The binder covers a patch of two helices, a short strand and adjoining loops on a glucosamine/galactosamine-6-phosphate isomerase domain-containing protein from Thiopseudomonas alkaliphila. It is a nanobody, numbered sequentially along its chain rather than by an antibody scheme. All structures and binding effects here are model predictions, not experimental findings.

Target sequence: MSQVNWQIFTERDACSKALAQALAKQLQAPGLVFLPGGSTPKLMLTQLAQQPTVDWSQVVVSATDERWVAADAESSNFALLSQALPAAQHLDPRQQQSTPEQAVVCWQRAISQQLPSRATVLGMGEDGHFASLFPGMPNLDLVLNSQLPVAGVVATAPSEPKVRLSLNLTAYYQTNWLAVLIFGESKKAILEQALAGNQQLPISHFIQQSPLPITIYWAP

Starting binder, the first lead: EVQLVESGGGLVQPGGSLRLSCAASGRDSSVELMAWFRQAPGQEREFVAGISVEGGGTLYADSVRGRFTNSRDNSKNTLYLQMNSLRAEDTAVYYCAALAYFVISGNKVSSGGDYWGQGTLVTVSS

Modelled complex:
């Protein structure tokens, strides 16, 4: 049985629609879904919002990770997801807390009550990070250890906004379905390095330890 | 409710070994991690080693990695810390803890929903 399955498309629109359709199938029962922010998922989210078979009132959306900024800031993943999927319930990783450490305590508790999620969809950065689990961050080996229970993570990103809220690898694995959405030749090359065993890439650990098949949606 | 009793502390020479035990009794299904912490005089309590209740995964602070081994005997409900190649800076009161959750922020690991033992003193001195 293959642990990694590629879904390769020639166009980003077709890739995004295919992921949206697959994700809609996962959302046929009430539950939590983890979705990435950033520019990559925008078209997929538009397609997902249009799926007629999803009862959005029964779906709770959480970003995979979040920037420590105002909830309505342009860089907020919560803002992006709330605007894209307005009919869903949304779980803000900031949890209205005054510090990032207090926020991830509350967030991981709220998430833990709803695990396993219906699906986890991740992006990946040019450095092989996923969520906000960056190469070279302190305690990276701890946060990537799937033998540990769900934990909240406060990370420092290499770029602004610096403070990030994330969960550890275990949280993303407590799901019924795993997918990765990436575009472009450079990200494909990074993921191929991860598949070849480059342990410097955080995404390599996500692939290696996965308890479920991973479906990778890619287009140039 | 969980009750934790540590034993095995004592005086040991540098380079020596000790094995700490933590007998656990009672139940709390919210406990996710069994851990050792230590506190030297004038220092904050620091994480040493942990083992996941489900799955048995282990983790170690950088300062003890390769020297300490954390393990658990589920049949006896007992947590062990095998400490080898002891150094003077390992001198501390060692606490067993049962944790409901933990948070990783930079170099710091913190927790909540905790049960703690009374501690056992380890002194490393020639």
């Amino acid at each position: 049985m293959s642990q990694v399955n590629w879904q390769i498309f020639t166009e980003r629109d077709a890739c995004s629609k295919a992921l949206a359709q697959a994700l809609a199938k996962q959302l046929q029962a009430p539950g939590l879904v983890f979705l990435p922010g950033g520019s990559t998922p925008k078209l997929m989210l538009t397609q997902l919002a249009q799926q007629p078979t999803v009862d959005w009132s029964q779906v709770v959306v959480s970003a995979t990770d979040e920037r420590w900024v105002a909830a309505d800031a342009e860089s907020s993943n919560f803002a992006l997801l709330s605007q894209a999927l307005p009919a869903a319930q949304h779980l803000d990783p900031r949890q209205q807390q005054s510090t990032p450490e207090q926020a991830v305590v509350c967030w991981q508790r709220a998430i833990s009550q709803q695990l396993p999620s219906r699906a986890t969809v991740l992006g990946m950065g040019e450095d092989g990070h996923f969520a906000s689990l960056f190469p070279g961050m302190p305690n990276l080996d701890l946060v990537l250890n799937s033998q540990l229970p769900v934990a909240g993570v406060v990370a420092t990103a290499p770029s602004e906004p610096k403070v990030r809220l994330s969960l550890n690898l275990t949280a993303y694995y407590q799901t019924n379905w795993l997918a990765v959405l990436i575009f472009g030749e450079s990200k494909k090359a990074i993921l191929e390095q991860a598949l070849a065993g480059n342990q410097q890439l955080p995404i390599s650990h996500f692939i290696q330890q996965s308890p479920l098949p991973i479906t990778i949606y890619w287009a140039p | 409710e969980v009750q934790l009793v540590e034993s095995g502390g004592g005086l040991v020479q540098p380079g020596g070994s000790l094995r700490l035990s933590c007998a656990a009794s009672g139940r709390d299904s919210s406990v996710e991690l069994m851990a050792w912490f230590r506190q030297a005089p004038g220092q904050e309590r620091e994480f040493v080693a942990g083992i996941s209740v489900e799955g048995g995964g282990t983790l170690y602070a950088d300062s003890v990695r390769g020297r300490f081994t954390n393990s658990r005997d589920n049949s006896k409900n007992t947590l062990y810390l095998q400490m080898n190649s002891l150094r003077a800076e390992d001198t501390a009161v060692y606490y067993c803890a049962a944790l409901a959750y933990f948070v990783i922020s930079g170099n710091k690991v913190s927790s909540g929903g905790d049960y703690w033992g009374q501690g056992t003193l380890v002194t490393v001195s020639s």

At the outset, binder CDR3 lies along the target's Gly152–Val154 strand and reaches the helix bearing Val104 and Val105. CDR1 and CDR2 meet the loop around target Gln147 and Pro149. Every edit is in the binder.

What happens with glycine 55 to asparagine and valine 103 to threonine?

Result: The modelled interface improves, and this mutant becomes the current lead. In CDR2, Asn55 hydrogen-bonds to the backbone of target Gln147, which glycine only grazed. In CDR3, Thr103, shaped much like valine, keeps target Val104 and Val105 and adds Gly152. Either edit could be responsible.

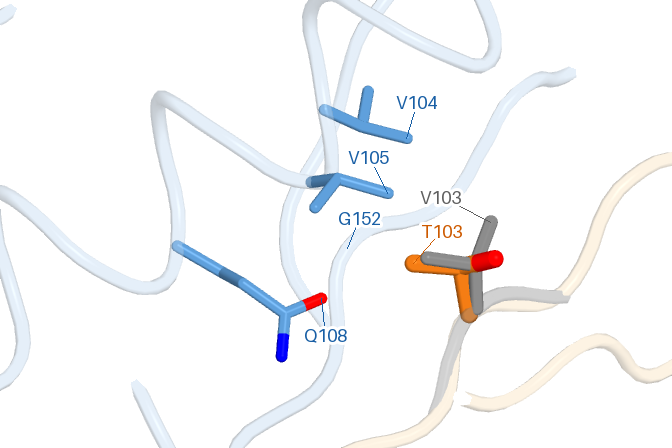
Valine 103 to threonine beside target Val104, Val105 and Gly152, with the old side chain gray, the new orange and target residues blue. The close-ups each come from a single predicted structure, whose polar contacts are dashed; the discussion ignores those that don't recur across predictions.

How do glutamate 32 to tyrosine and glycine 57 to leucine fare?

Result: The pair is predicted to be very harmful. Previously, CDR1's Glu32 rested on target Pro149 and CDR2's Gly57 skimmed target Gln147. Added bulk may crowd that loop, but the mutant cannot be placed reliably, so the cause is uncertain.

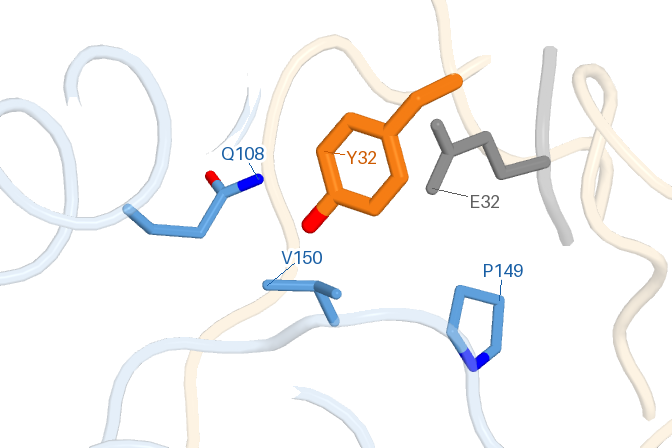
Glutamate 32 to tyrosine near target Pro149 and Val150.

What about isoleucine 104 to tyrosine?

Result: The modelled interface deteriorates sharply. Tyrosine preserves this CDR3 position's backbone bonds to target Gly152 and Val154, and adds Leu142, Ala151 and Val153 to isoleucine's contacts with Asn139 and Val143. Despite touching more, the large polar-tipped ring probably fits this mostly nonpolar site poorly.

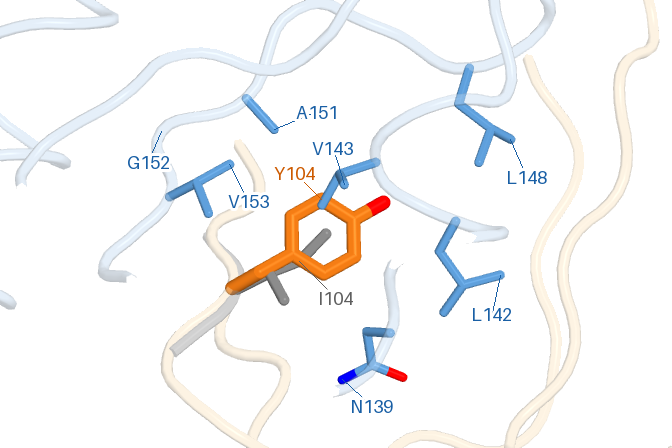
Isoleucine 104 to tyrosine among target Leu142, Val143 and Val153.

What does valine 109 to threonine do?

Result: It is predicted to be harmful. This CDR3 valine brushes target Asn139 and Leu142, whereas threonine makes no lasting contact, and binder Ser52 and Asn55 lose their bonds to target Gln147. A hydroxyl may suit the neighboring leucine less than a methyl does.

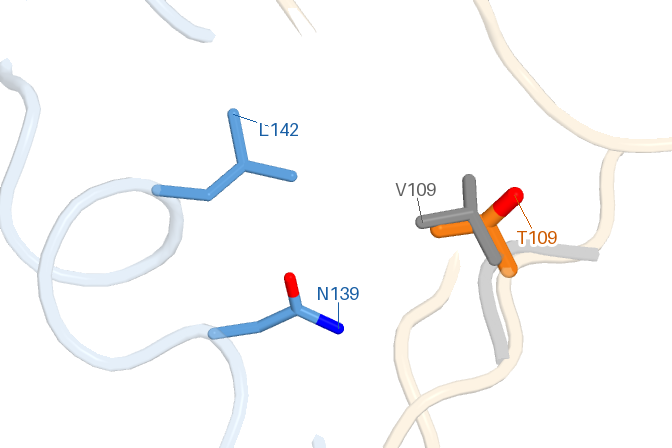
Valine 109 to threonine near target Asn139 and Leu142.

How does the binder respond to asparagine 55 to arginine with asparagine 107 to histidine?

Result: The modelled interface improves, making this the current lead. Arg55 gives up asparagine's hydrogen bond but lies against target Gln147 and Thr170. In CDR3, His107 keeps a backbone bond to target Asn139 and adds packing on Pro138, a natural partner for a ring. Binder Gly57 gains a backbone bond to target Gln147, while Ser52 and Thr58 lose hydrogen bonds. The edits' separate shares are unknown.

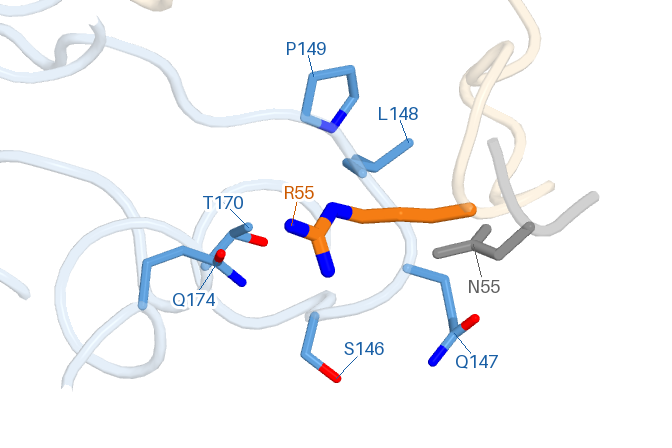
Asparagine 55 to arginine beside target Gln147 and Thr170.

What follows from glutamate 32 to tyrosine plus arginine 55 to asparagine?

Result: A large deterioration appears in the modelled interface. Tyr32 sits on target Pro149 as glutamate did, but Asn55 loses Thr170 and only skims Gln147, and binder Gly57's bond disappears. Tyr32 features in both this setback and an earlier one, though never alone.

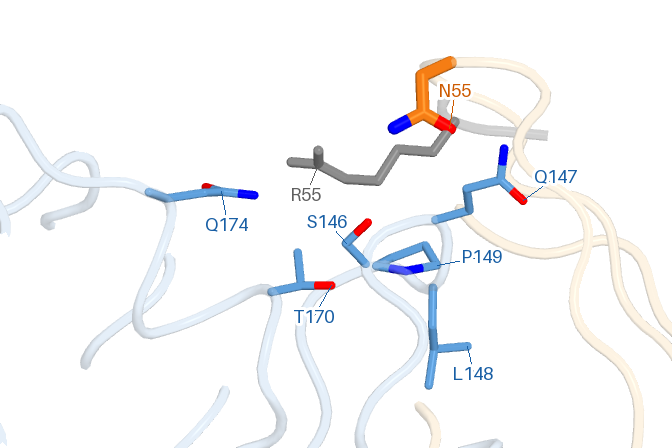
Arginine 55 to asparagine near target Gln147 and Thr170.

What comes of phenylalanine 102 to tyrosine and lysine 108 to arginine?

Result: These CDR3 edits are predicted to be harmless but no real help, so neither is kept. Tyr102 stays on target Pro149 and Ala151, loses Leu148, and hydrogen-bonds to Gln108, Asn168 and the Pro149 backbone. Those bonds may only repay the cost of taking polar groups from water. Arg108, like lysine, just brushes target Asn139.

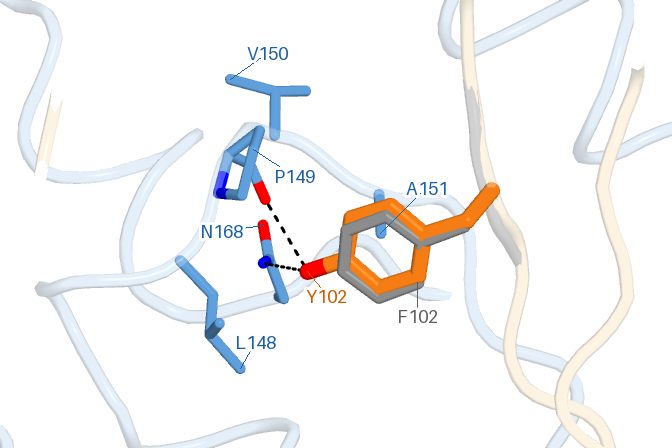
Phenylalanine 102 to tyrosine beside target Pro149, Ala151 and Asn168.

And threonine 103 to valine with glycine 106 to alanine?

Result: The modelled interface deteriorates. Val103 loses target Gly152. In CDR3, Ala106 touches target Pro138 but forfeits glycine's backbone bonds to Asn139 and Val154, and binder Ser105 lets go of target Glu101. Both edits may contribute.

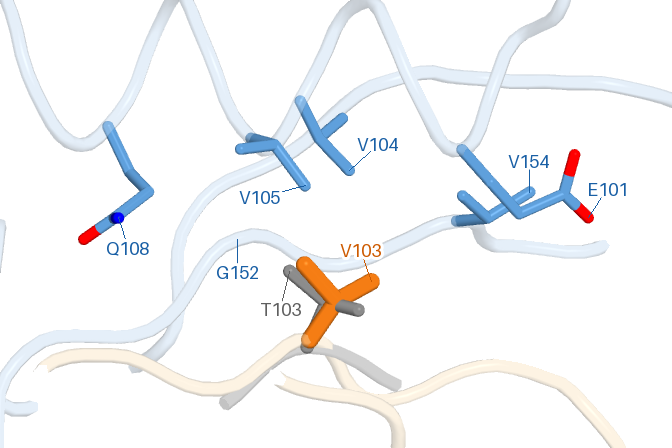
Threonine 103 to valine beside target Val104, Val105 and Gly152.

What is the effect of glycine 106 to leucine?

Result: This edit is predicted to be harmful. Leu106 packs against target Pro138 and retains the Asn139 bond but, like alanine, loses the one to Val154. A side chain here probably keeps the backbone from settling against the strand.

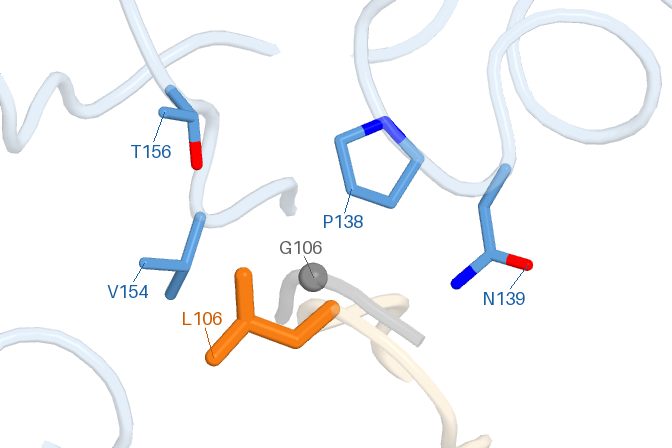
Glycine 106 to leucine near target Pro138, Asn139 and Val154.

Where does phenylalanine 102 to leucine lead?

Result: The modelled interface deteriorates. Phenylalanine covers target Leu148, Pro149 and Ala151, while leucine makes only glancing contact with Gln108, Ala151 and Gly152. Since tyrosine was tolerated in its paired mutant, a broad aromatic face seems to matter.

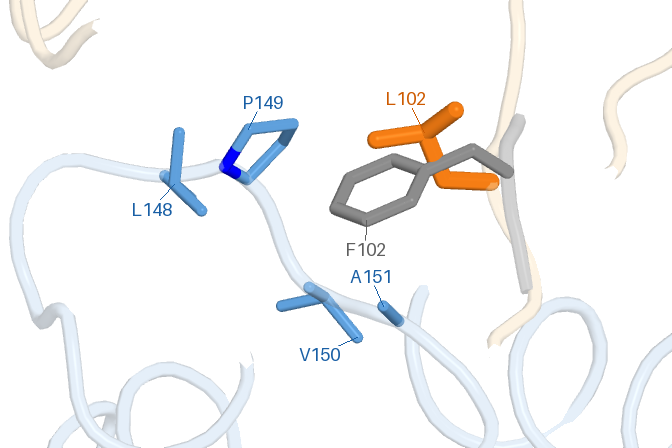
Phenylalanine 102 to leucine beside target Leu148, Pro149 and Ala151.

How about glycine 56 to tyrosine and serine 105 to leucine?

Result: Together they are predicted to be harmful. CDR2's Tyr56 hardly reaches target Gln147, just like glycine. CDR3's Leu105 still packs against target Glu101 and Val154 but cannot make serine's hydrogen bond to the glutamate, a plausible though unisolated cause.

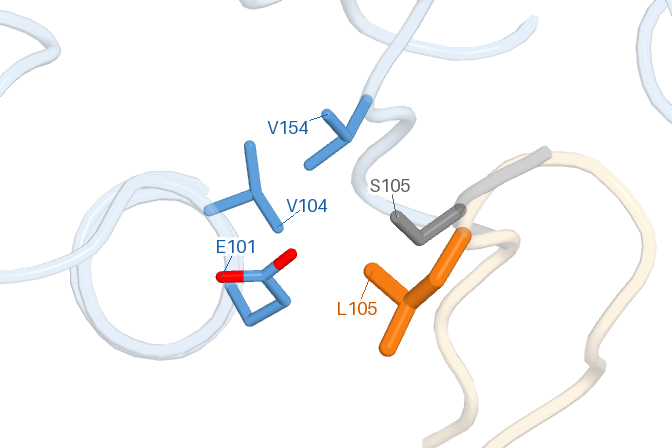
Serine 105 to leucine beside target Glu101 and Val154.

What do arginine 55 to asparagine and histidine 107 to glycine bring?

Result: The modelled interface deteriorates. Asn55 again loses target Thr170 and most contact with Gln147. Gly107 keeps the backbone bond to target Asn139 but has no side chain to cover Pro138. Binder Leu33 and Ser52 also slip off target Pro149, so the loss is spread out.

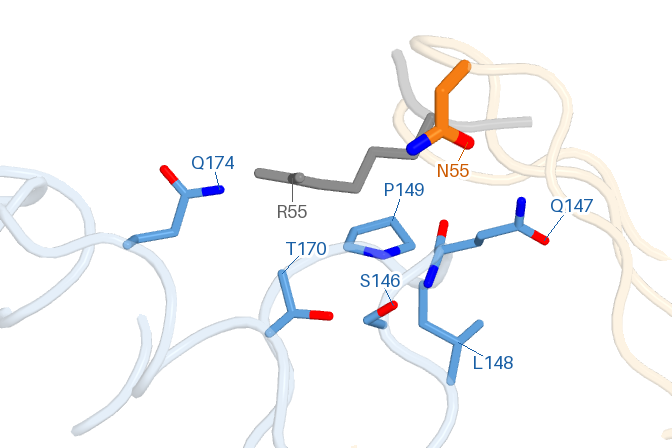
Arginine 55 to asparagine near target Gln147, Pro149 and Thr170.

What happens with valine 109 to isoleucine?

Result: The edit is predicted to be helpful and joins the current lead. Both residues only graze target Leu142, so the contacts do not explain the gain. Given threonine's result, a preference for nonpolar bulk is a reasonable inference.

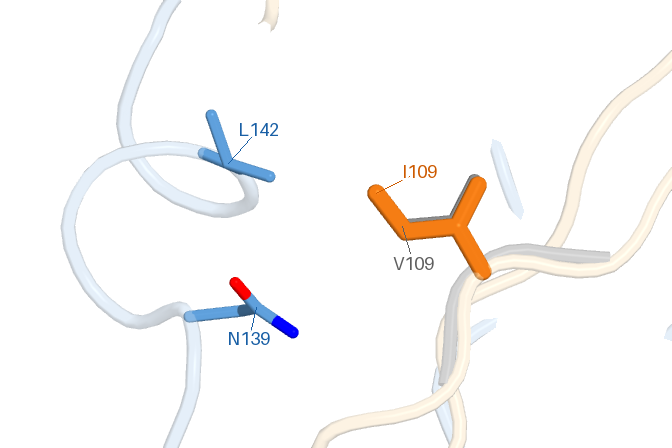
Valine 109 to isoleucine near target Asn139 and Leu142.

How do arginine 55 to glycine and serine 111 to glycine fare?

Result: The modelled interface improves, and both edits enter the current lead. Gly55 surrenders arginine's packing on target Gln147 and Thr170, and CDR3 position 111 has no stable contact either way. Elsewhere, binder Ile104 and Ile109 close onto target Leu142, and framework Arg65 hydrogen-bonds to target Asn139. Added flexibility may let the loops settle; Arg55 appears dispensable.

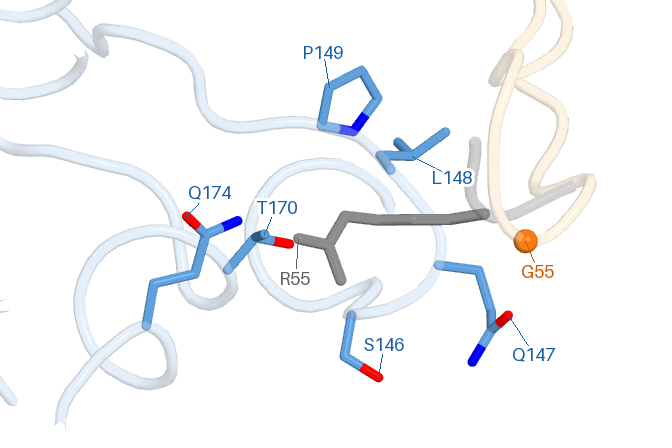
Arginine 55 to glycine near target Gln147 and Thr170.

What does leucine 59 to tyrosine do?

Result: It is predicted to be very harmful. This CDR2 position touches target Leu142 and Leu148 with either side chain, but binder Arg65 loses its bond to target Asn139. The longer, rigid ring may wedge the surfaces apart.

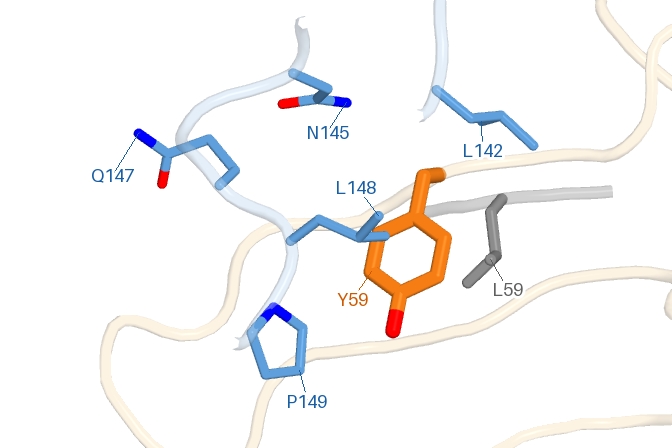
Leucine 59 to tyrosine beside target Leu142 and Leu148.

What comes of leucine 59 to asparagine with isoleucine 104 to asparagine?

Result: The modelled interface deteriorates severely, with no dependable binding arrangement. Leu59 had covered target Leu142 and Leu148, and Ile104 had covered target Asn139, Leu142 and Val143. Polar amides probably match this greasy surface badly, though the two effects cannot be separated.

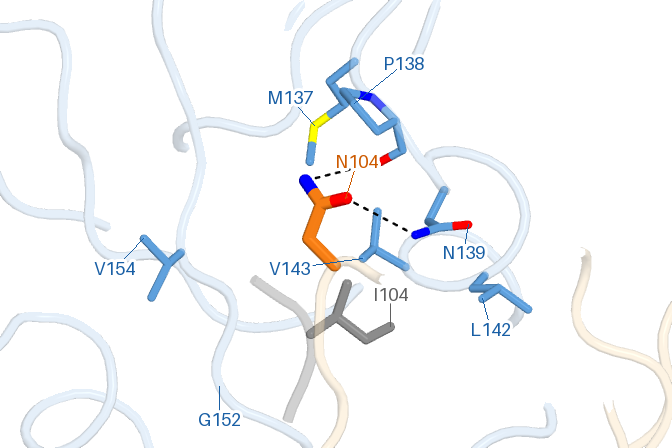
Isoleucine 104 to asparagine near target Asn139, Leu142 and Val143.

The best design overall is the mutant that introduced Gly55 and Gly111. It differs from the start by Thr103, His107, Ile109 and Gly111, and its confidently modelled interface is predicted to be far better.

Final binder: EVQLVESGGGLVQPGGSLRLSCAASGRDSSVELMAWFRQAPGQEREFVAGISVEGGGTLYADSVRGRFTNSRDNSKNTLYLQMNSLRAEDTAVYYCAALAYFTISGHKISGGGDYWGQGTLVTVSS

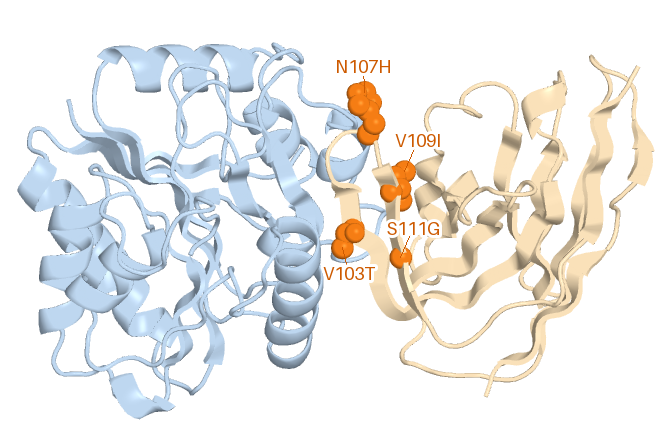
The final complex, with the target pale blue, the binder pale orange and side chains that differ from the start as orange spheres.

For this target, the predictions favor aliphatic side chains around its Leu142: binder Leu59, Ile104 and Ile109. They favor an aromatic ring at binder position 102 over target Pro149 and Ala151, and backbone bonds from binder Ile104 and Gly106 to the target strand. Less firmly, they support binder Ser105 bonding to target Glu101, Thr103 against the target helix and His107 on target Pro138. Framework Arg65 adds a salt bridge to target Asp141, while binder position 55 shows no consistent preference.

In the binder, the predictions argue against tyrosine at 59 or 104, polar replacements around the target's Leu142, leucine at 102, a side chain at 106 and, tentatively, tyrosine at 32. Close fit appears to matter more than extra contacts.